A minibinder for an Acetobacter DUF4142 protein

The target was the DUF4142 domain-containing protein from Acetobacter.

Target sequence: MSFVFRHRVRVFSPLLLVLSGLGGCAYVTPEQPRAPALPVLAKPPPFTAADAEFVQTLNTMDLAQIALAKSATTQAGRSDIALLGATIAKDLGAVQARLAKVATAHTLSLTDKPAPAEQKRIAWVQSAHGAVFDRRYIRYFASAYARIKPALARQVATGTDPTVVAIARDVQTRLADYQAAMR

Starting minibinder: MSLEDQFEVFRVEYLEVVDIIDEGGAENEKDFEFLQSQVRDLIKTARKLRRRARREGNRRIYRRAIRMYRNLLRKLRIVNRRIREARRRARQ

Predicted structure:
């Protein structure tokens, strides 16, 4: 998919965008205006299949991270891990709301559950308390961050939908900060 | 995703699972069954990375994937033994 252009209006009017299949297309010459020109519409950036895939991928990661971050608030042994969990749950909850708005705008279906293999990883971390929970949670986070990091980088570098790029950039920064806080 | 990115993701997950097995962070049959499933998934990924590294002529990643694959086979034997031991204790 490619952006065709920002339009520059030449003195012309092709007419009839919507009905061209029924009666043909308007032809425009660089002559004096004889028929009213249609307004030149700026083409919005397209929402691509790659954008949809990224949004669905990020949503799945977000669900897993929120679930574990909430568990950390009550199951962590270290108080700094419990506090970080509260922060992560709040922050990624806000990211999830932004993803839902994007999905609604594009009639994109989002899962409400991580994949079954990820559910097993989540359950294994949640089965622990105290220091054991802390070690499992920190290791889980490092692994999950490594898995999503290339997708975040690609979306920031090559994404076309500015809302999705902004979300990817925000998440990229947040995950790096959380990783740094999890010693 | 590039081969290098795929290998880095695999390396992080590999170290996570191997460290848990080596540190004795698993205590019961459910923990060992979880680790068994993780090791099996890593073995599958190592095979895929080996094939892709061969196709792309990346000898360094190819050799590293083989070494890590072999170590995962060793860890699978350890985990399988731990599962058998845990099941014996449950029958006593």
């Amino acid at each position: 998919m490619s952006f065709v252009f920002r339009h520059r209006v030449r003195v012309f009017s092709p007419l009839l965008l919507v009905l061209s299949g029924l009666g043909g297309c308007a032809y425009v010459t660089p002559e004096q205006p004889r028929a009213p020109a249609l307004p030149v519409l700026a083409k919005p950036p397209p929402f691509t299949a790659a954008d949809a895939e990224f949004v669905q991928t990020l949503n799945t990661m977000d669900l897993a991270q929120i679930a574990l971050a909430k568990s950390a608030t009550t199951q962590a042994g270290r108080s700094d891990i419990a506090l970080l969990g509260a922060t992560i749950a709040k922050d990624l909850g806000a990211v999830q709301a932004r993803l839902a708005k994007v999905a609604t705008a594009h009639t994109l279906s989002l899962t409400d559950k991580p994949a079954p293999a990820e559910q097993k990883r989540i359950a294994w971390v949640q089965s622990a308390h105290g220091a054991v929970f802390d070690r499992r949670y920190i290791r889980y986070f490092a692994s999950a961050y490594a898995r999503i990091k290339p997708a975040l980088a690609r979306q920031v570098a090559t994404g076309t939908d500015p809302t999705v790029v902004a979300i990817a950039r925000d998440v990229q920064t947040r995950l790096a900060d959380y990783q740094a806080a999890m010693r | 995703m590039s081969l290098e990115d795929q290998f880095e993701v695999f390396r992080v997950e590999y170290l996570e699972v191997v460290d848990i097995i080596d540190e004795g962070g698993a205590e019961n049959e459910k923990d060992f069954e979880f680790l068994q499933s993780q090791v099996r998934d890593l073995i599958k990924t190592a095979r895929k990375l080996r094939r892709r590294a061969r196709r792309e002529g990346n000898r360094r990643i190819y050799r590293r994937a083989i070494r890590m694959y072999r170590n995962l086979l060793r860890k699978l034997r350890i985990v399988n033994r731990r599962i058998r031991e845990a099941r014996r204790r449950a029958r006593q």

Every structure and binding outcome I describe was computed rather than measured.

The first round changed valine 12 to aspartate, in the binder's first helix, where the valine rested against the target's Ala146. Predicted affinity after this mutation stood far below that of the starting sequence, which remained our working design. The variant could not be placed on the target with any confidence, so I have no new contacts to describe. My inference is that a carboxylate was a poor match for alanine's methyl group, since it would have to shed water and get no hydrogen bond in return.

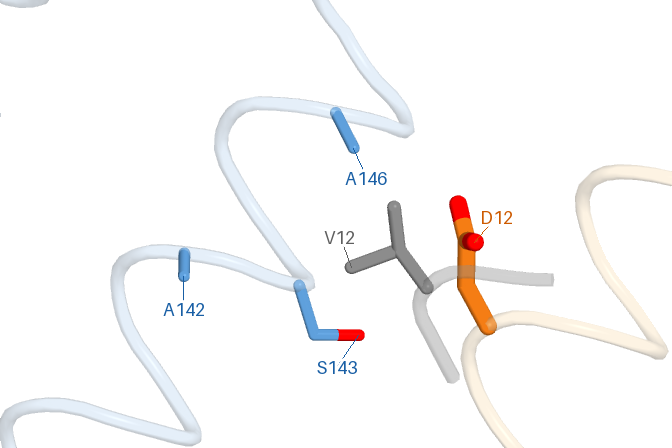
Binder valine 12 to aspartate, with the old side chain in gray, the new one in orange, and the target's Ala142, Ser143 and Ala146 in blue. Only one of the repeated predictions is pictured each time, with dashes for its possible hydrogen bonds; the text goes by what most predictions agree on, which may be fewer bonds.

Round two moved to the binder's second helix and changed aspartate 31 to valine. The aspartate made a hydrogen bond to the target's Trp124 and a salt bridge with its Arg136. The computed affinity conferred by valine trailed that of the working design by a wide margin, and the mutation was dropped. Again, no reliable model of the complex emerged. Valine's side chain can neither accept a hydrogen bond nor pair with a positive charge, so it probably removed an important anchor.

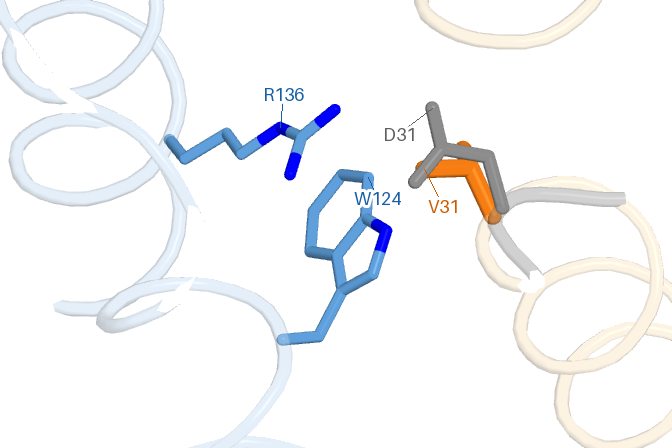
Binder aspartate 31 to valine, with the variant laid onto the earlier design's pose beside the target's Trp124 and Arg136.

Next came glutamate 16 to proline, in the binder's first helix, where the glutamate lay against the target's Arg139. I'd call this one a predicted loser for binding, and Glu16 stayed. The proline still touched Arg139, but the binder's Glu13 stopped packing against the target's Arg147, and the binder's Gln38 lost its hydrogen bond to the target's Arg121. Proline lacks the backbone hydrogen that a helix relies on, so a local distortion may have spread to those other contacts.

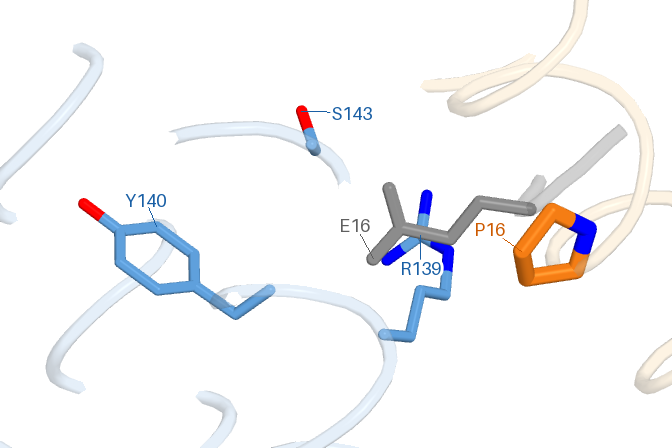
Binder glutamate 16 to proline, with the target's Arg139, Tyr140 and Ser143.

Round four changed the binder's aspartate 31 to leucine, again replacing the partner of the target's Trp124 and Arg136. Scoring this mutation suggested much poorer predicted binding, and it was set aside. Leucine leaned on Trp124 but made neither polar interaction, and the binder shifted. Its Leu15 met the target's Arg139, and its Glu23 reached the target's Trp124 and Arg135. Meanwhile the target's Pro150 lost the binder's Asp5, and the target's Arg147 lost both its packing with binder Val9 and its salt bridge with binder Glu13. A greasy contact with the tryptophan was apparently no substitute for what aspartate supplied.

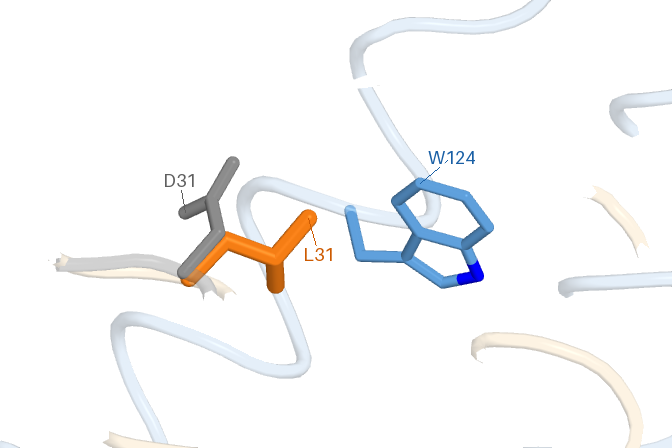
Binder aspartate 31 to leucine near the target's Trp124, with the old binder laid onto the new pose.

In round five the mutation was glutamate 23 to tyrosine, at a first-helix position that formed a salt bridge with the target's Arg139. Modelled affinity afterward stood about level with that of the working design, which was left as it was. The tyrosine found no lasting partner. Elsewhere the binder's Val12 picked up the target's Ala142, while binder Glu13 lost its packing against target Arg147 and binder Gln38 its hydrogen bond to target Arg121. I take this to mean that the salt bridge at position 23 was dispensable.

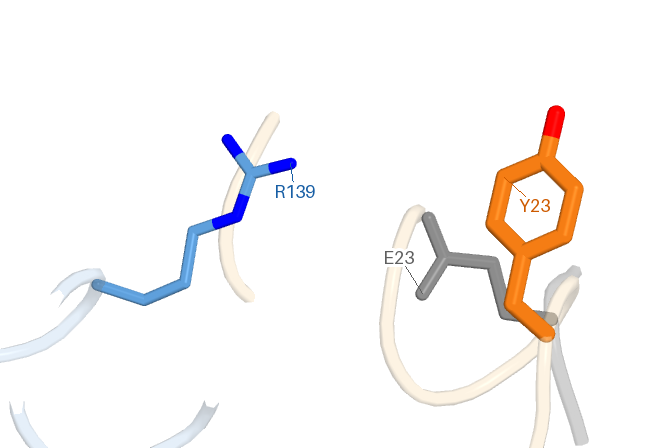
Binder glutamate 23 to tyrosine, with the target's Arg139.

Round six changed valine 9 to glutamate, where the binder's first helix met the target's Arg147. The predicted affinity conferred by glutamate exceeded that of the working design, and the mutation was carried forward. Glu9 lay against the same arginine, without a salt bridge. The binder's Val12 now reached Arg147 too, and its Ser37 gained a hydrogen bond to the target's Lys120, although its Asp5 left the target's Pro150. Perhaps a polar side chain suited this spot better than the greasy, branched valine and let the neighbors settle against the target.

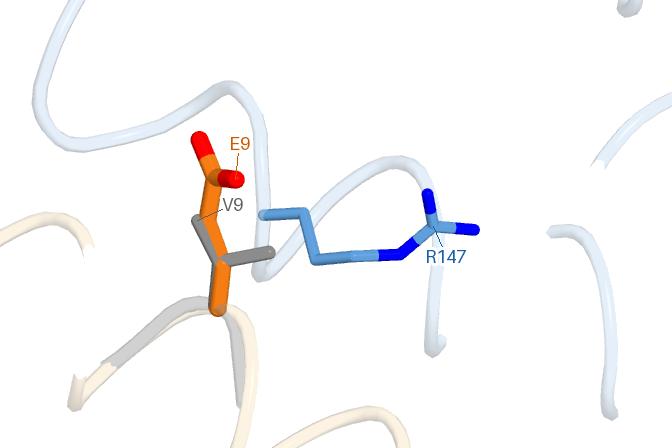
Binder valine 9 to glutamate near the target's Arg147, with the old binder laid onto the new pose.

Round seven took us to the binder's third helix, with arginine 82 to glycine. That arginine had no consistent contact with the target. On the prediction, I'd call this a winner for binding, and Gly82 joined the working design. The glycine had no steady partner on the target either. The binder shifted, and its Asp19 lost a salt bridge with the target's Arg139, so the contacts don't explain the gain. Removing a positive charge might help against an arginine-rich surface, but that is a guess.

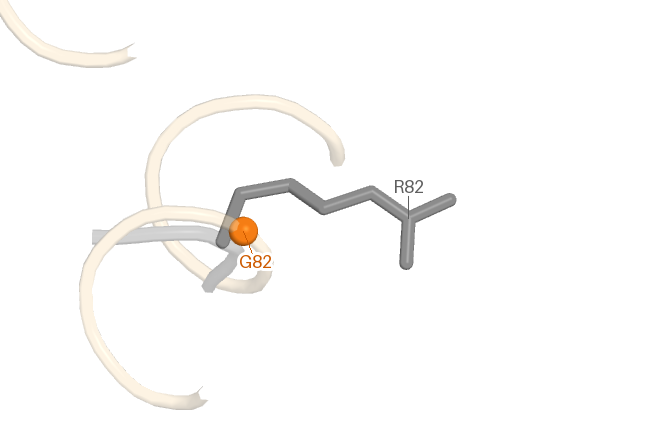
Binder arginine 82 to glycine, with no target residue near enough to be drawn.

Then came phenylalanine 34 to threonine, in the binder's second helix. The phenyl ring sat against the target's Arg121 and Trp124. The computation suggested poorer binding to the target, so Phe34 was kept. Threonine only grazed the target's Ala117, and the binder adopted a different pose. An aromatic ring offers a broad face to both tryptophan and arginine, and the small threonine was probably unable to fill that space.

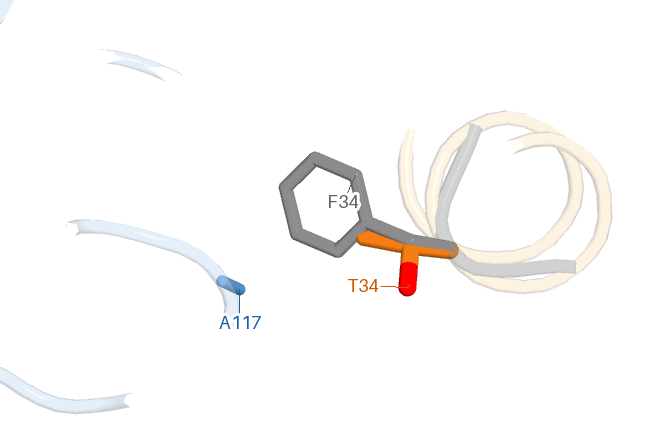
Binder phenylalanine 34 to threonine near the target's Ala117, with the old binder laid onto the new pose.

Round nine changed the binder's aspartate 31 to glutamate, at the position bonded to the target's Trp124 and Arg136. Expected affinity after this mutation stood far below that of the working design, and Asp31 remained. Glutamate kept the salt bridge and touched Trp124, but the hydrogen bond was gone. As the pose shifted, binder Glu16 paired with target Arg147, binder Phe34 met target Lys120, and binder Gln38 lost its hydrogen bond to target Arg121. Taken with valine and leucine, this suggests that the site needed both the charge and the short reach of aspartate. Even one extra methylene seemed too much.

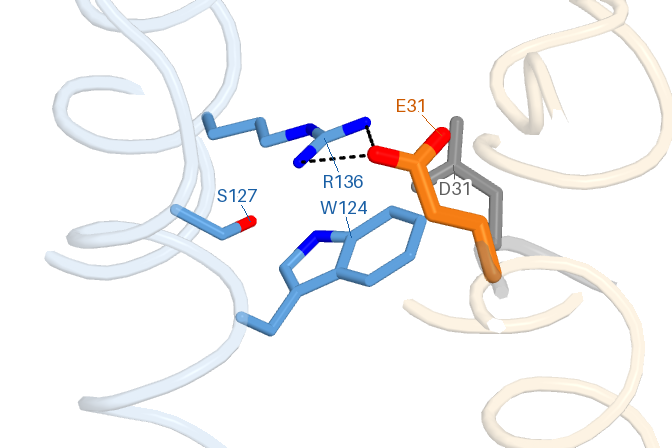
Binder aspartate 31 to glutamate, with the target's Trp124, Ser127 and Arg136.

Round ten changed the binder's glutamate 9 to serine. In the working design at that point, the glutamate only brushed the target's Arg147. The computed affinity with serine roughly equaled that of the working design, and Glu9 stayed. Serine brushed the same arginine, with some shift in pose. So the earlier gain at this position probably did not depend on a negative charge.

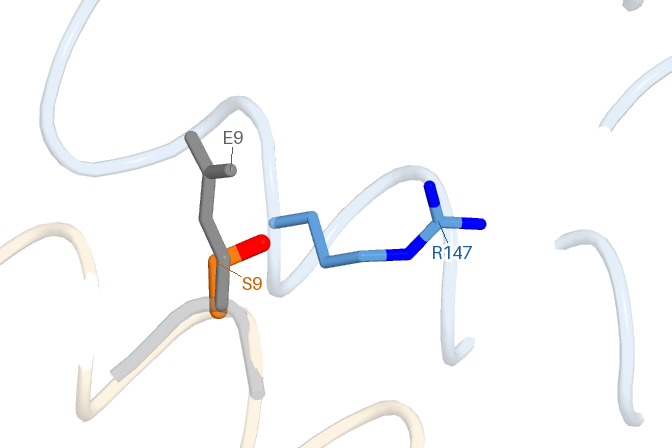
Binder glutamate 9 to serine, with the target's Arg147.

Round eleven changed glutamate 13 to leucine, in the binder's first helix. This glutamate formed salt bridges with the target's Arg121 and Arg147 and lay along the latter, while also sitting close to the target's negatively charged Glu118. I'd call the mutation a predicted winner for binding, and it entered the working design. The pose shifted, and leucine nestled against both arginines. The likely reason is that it relieved the repulsion from Glu118 while covering the arginines' hydrocarbon stems. Remember that an arginine offers a packing surface as well as a charge.

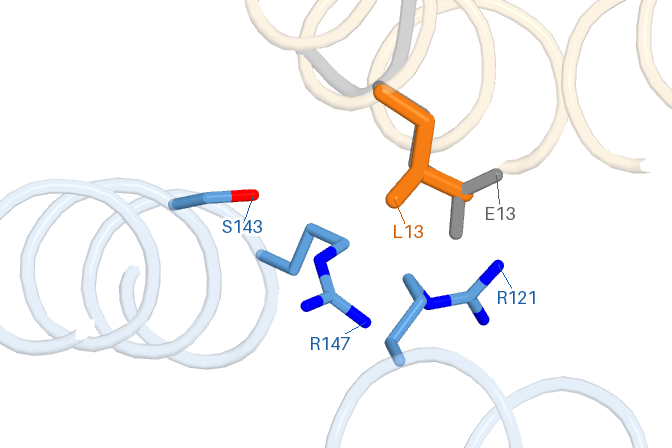
Binder glutamate 13 to leucine, with the target's Arg121, Ser143 and Arg147.

In round twelve we had glutamine 38 to glutamate, in the binder's second helix. The glutamine touched the target's Arg121 and made a hydrogen bond to it. Scoring this mutation suggested essentially unchanged binding in the model, so Gln38 stayed. Glutamate kept the packing and formed a salt bridge with that arginine. The added attraction may have been offset by the greater cost of pulling a charged group out of water.

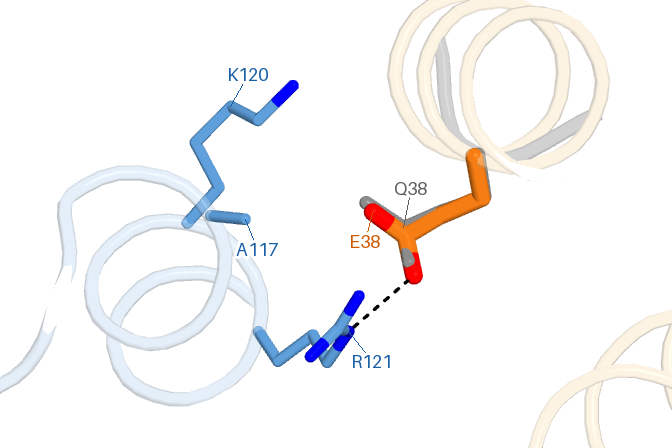
Binder glutamine 38 to glutamate, with the target's Ala117, Lys120 and Arg121.

Round thirteen changed isoleucine 83 to leucine, at a position in the binder's third helix with no persistent target contact. Predicted affinity afterward stood about level with that of the working design, and the mutation was not adopted. Leucine did not engage the target either. Presumably these similar hydrophobic residues served the binder's fold about equally well.

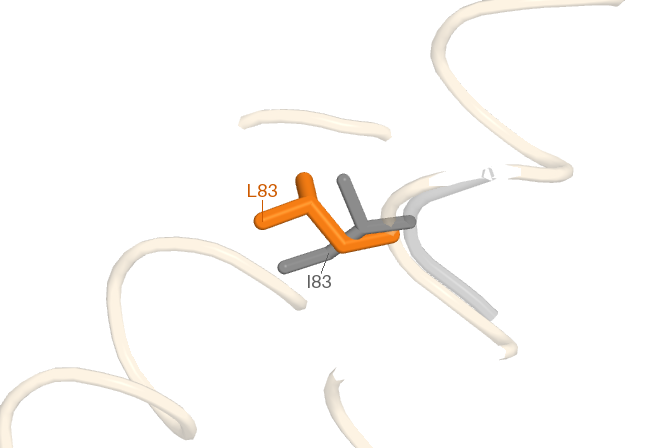
Binder isoleucine 83 to leucine, with no target residue close enough to appear.

Round fourteen changed the binder's glutamate 16 to methionine. By then the glutamate lay against the target's Arg139 and Ser143, with a hydrogen bond to the serine. The modelled affinity conferred by methionine trailed that of the working design, which kept Glu16. Methionine touched both residues but lacked the hydrogen bond. Unlike proline, it is comfortable in a helix, so I suspect the carboxylate itself mattered, as a partner for the serine's hydroxyl and a negative charge near the arginine.

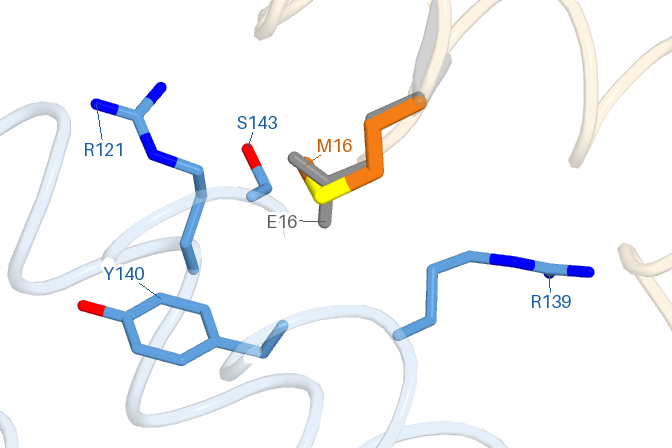
Binder glutamate 16 to methionine, with the target's Arg121, Arg139, Tyr140 and Ser143.

Next was glutamate 27 to asparagine, in the loop between the binder's first two helices. The glutamate made only glancing contact with the target's Val132 and Arg135. Going by the prediction, I'd call this a loser for binding, and it was left behind. Asparagine had no stable target contact, and the hydrogen bond from binder Ser37 to target Lys120 disappeared. Charges attract at a distance, so Glu27 may have contributed more near Arg135 than its light touch implied.

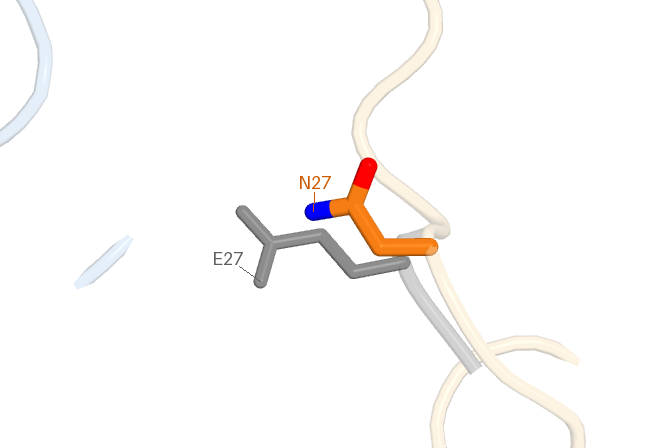
Binder glutamate 27 to asparagine, with the old binder laid onto the new pose and no target residue near enough to be drawn.

Round sixteen changed the binder's glutamate 23 to aspartate, shortening a side chain that formed a salt bridge with the target's Arg139. The calculation suggested about the same binding to the target, and Glu23 remained. Aspartate preserved the salt bridge, while binder Ser37 lost its hydrogen bond to target Lys120. As with tyrosine, position 23 seemed tolerant. This also makes me doubt that losing the Ser37 bond alone explained the previous round.

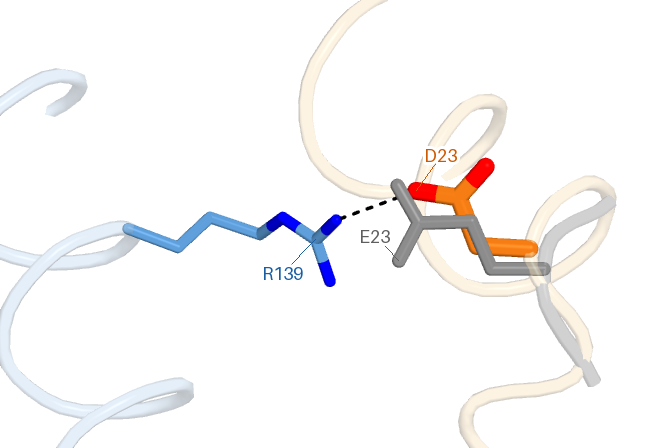
Binder glutamate 23 to aspartate, with the target's Arg139.

Round seventeen changed the binder's glutamate 9 to lysine, reversing the charge of a residue that now rested on the target's Arg147. Predicted affinity after the reversal stood roughly level with that of the working design, so Glu9 was retained. Lysine lay against the arginine despite their like charges. With glutamate, serine and lysine all faring similarly, the benefit here most likely came from replacing valine with something polar.

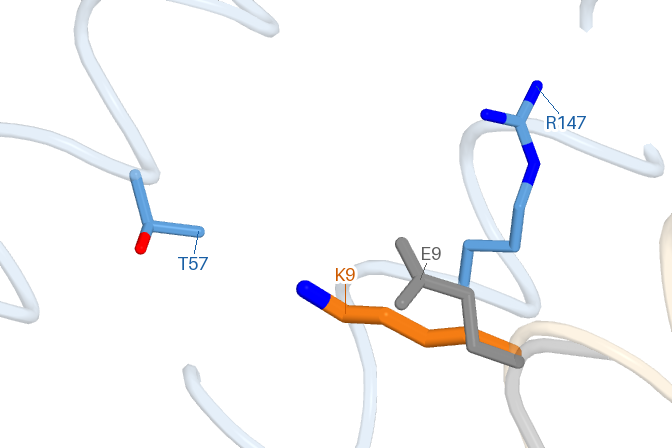
Binder glutamate 9 to lysine, with the target's Thr57 and Arg147.

The best design overall therefore combined valine 9 to glutamate, arginine 82 to glycine and glutamate 13 to leucine. It was predicted to bind far better than the starting sequence, and its interface was modelled with confidence.

Final minibinder: MSLEDQFEEFRVLYLEVVDIIDEGGAENEKDFEFLQSQVRDLIKTARKLRRRARREGNRRIYRRAIRMYRNLLRKLRIVNRGIREARRRARQ

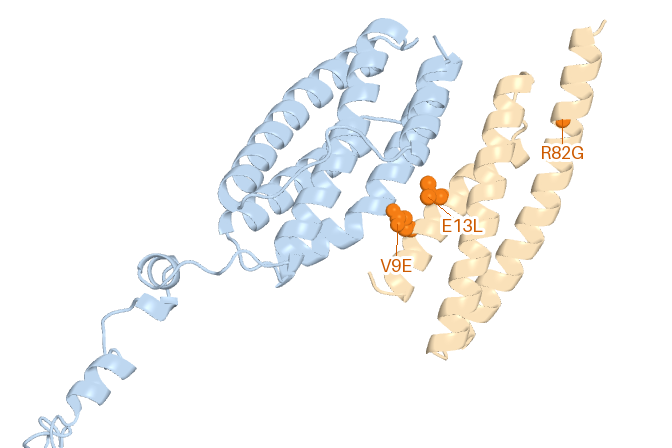
The whole final complex, with the target in pale blue, the binder in pale orange, and the binder's changed side chains, Glu9, Leu13 and Gly82, as orange spheres.

So what did this target want from a binder? It presented a helical surface rich in arginines, with Trp124 among them, and the binder's first two helices carried the interface. The predictions most strongly favored aspartate at binder position 31, engaging the target's Trp124 and Arg136, and a small hydrophobic residue such as valine at 12, against the target's Ala146. They also favored an aromatic ring at 34 against the target's Arg121 and Trp124, leucine at 13 against its Arg121 and Arg147, glutamate at 16 by its Arg139 and Ser143, and glutamate in the loop at 27.

Elsewhere on the binder, the predictions accepted polar residues of either charge or none at 9, glutamine or glutamate at 38, and everything tried at 23. They favored glycine over arginine at 82 for reasons that remained unclear. They argued against an acid at 12, proline or methionine at 16, a small side chain at 34, losing the charge at 27, and every replacement tried for Asp31, even glutamate. For all the target's positive charge, the predictions favored acids only at particular positions, with nonpolar side chains covering the alanine, the tryptophan and the arginine stems between them.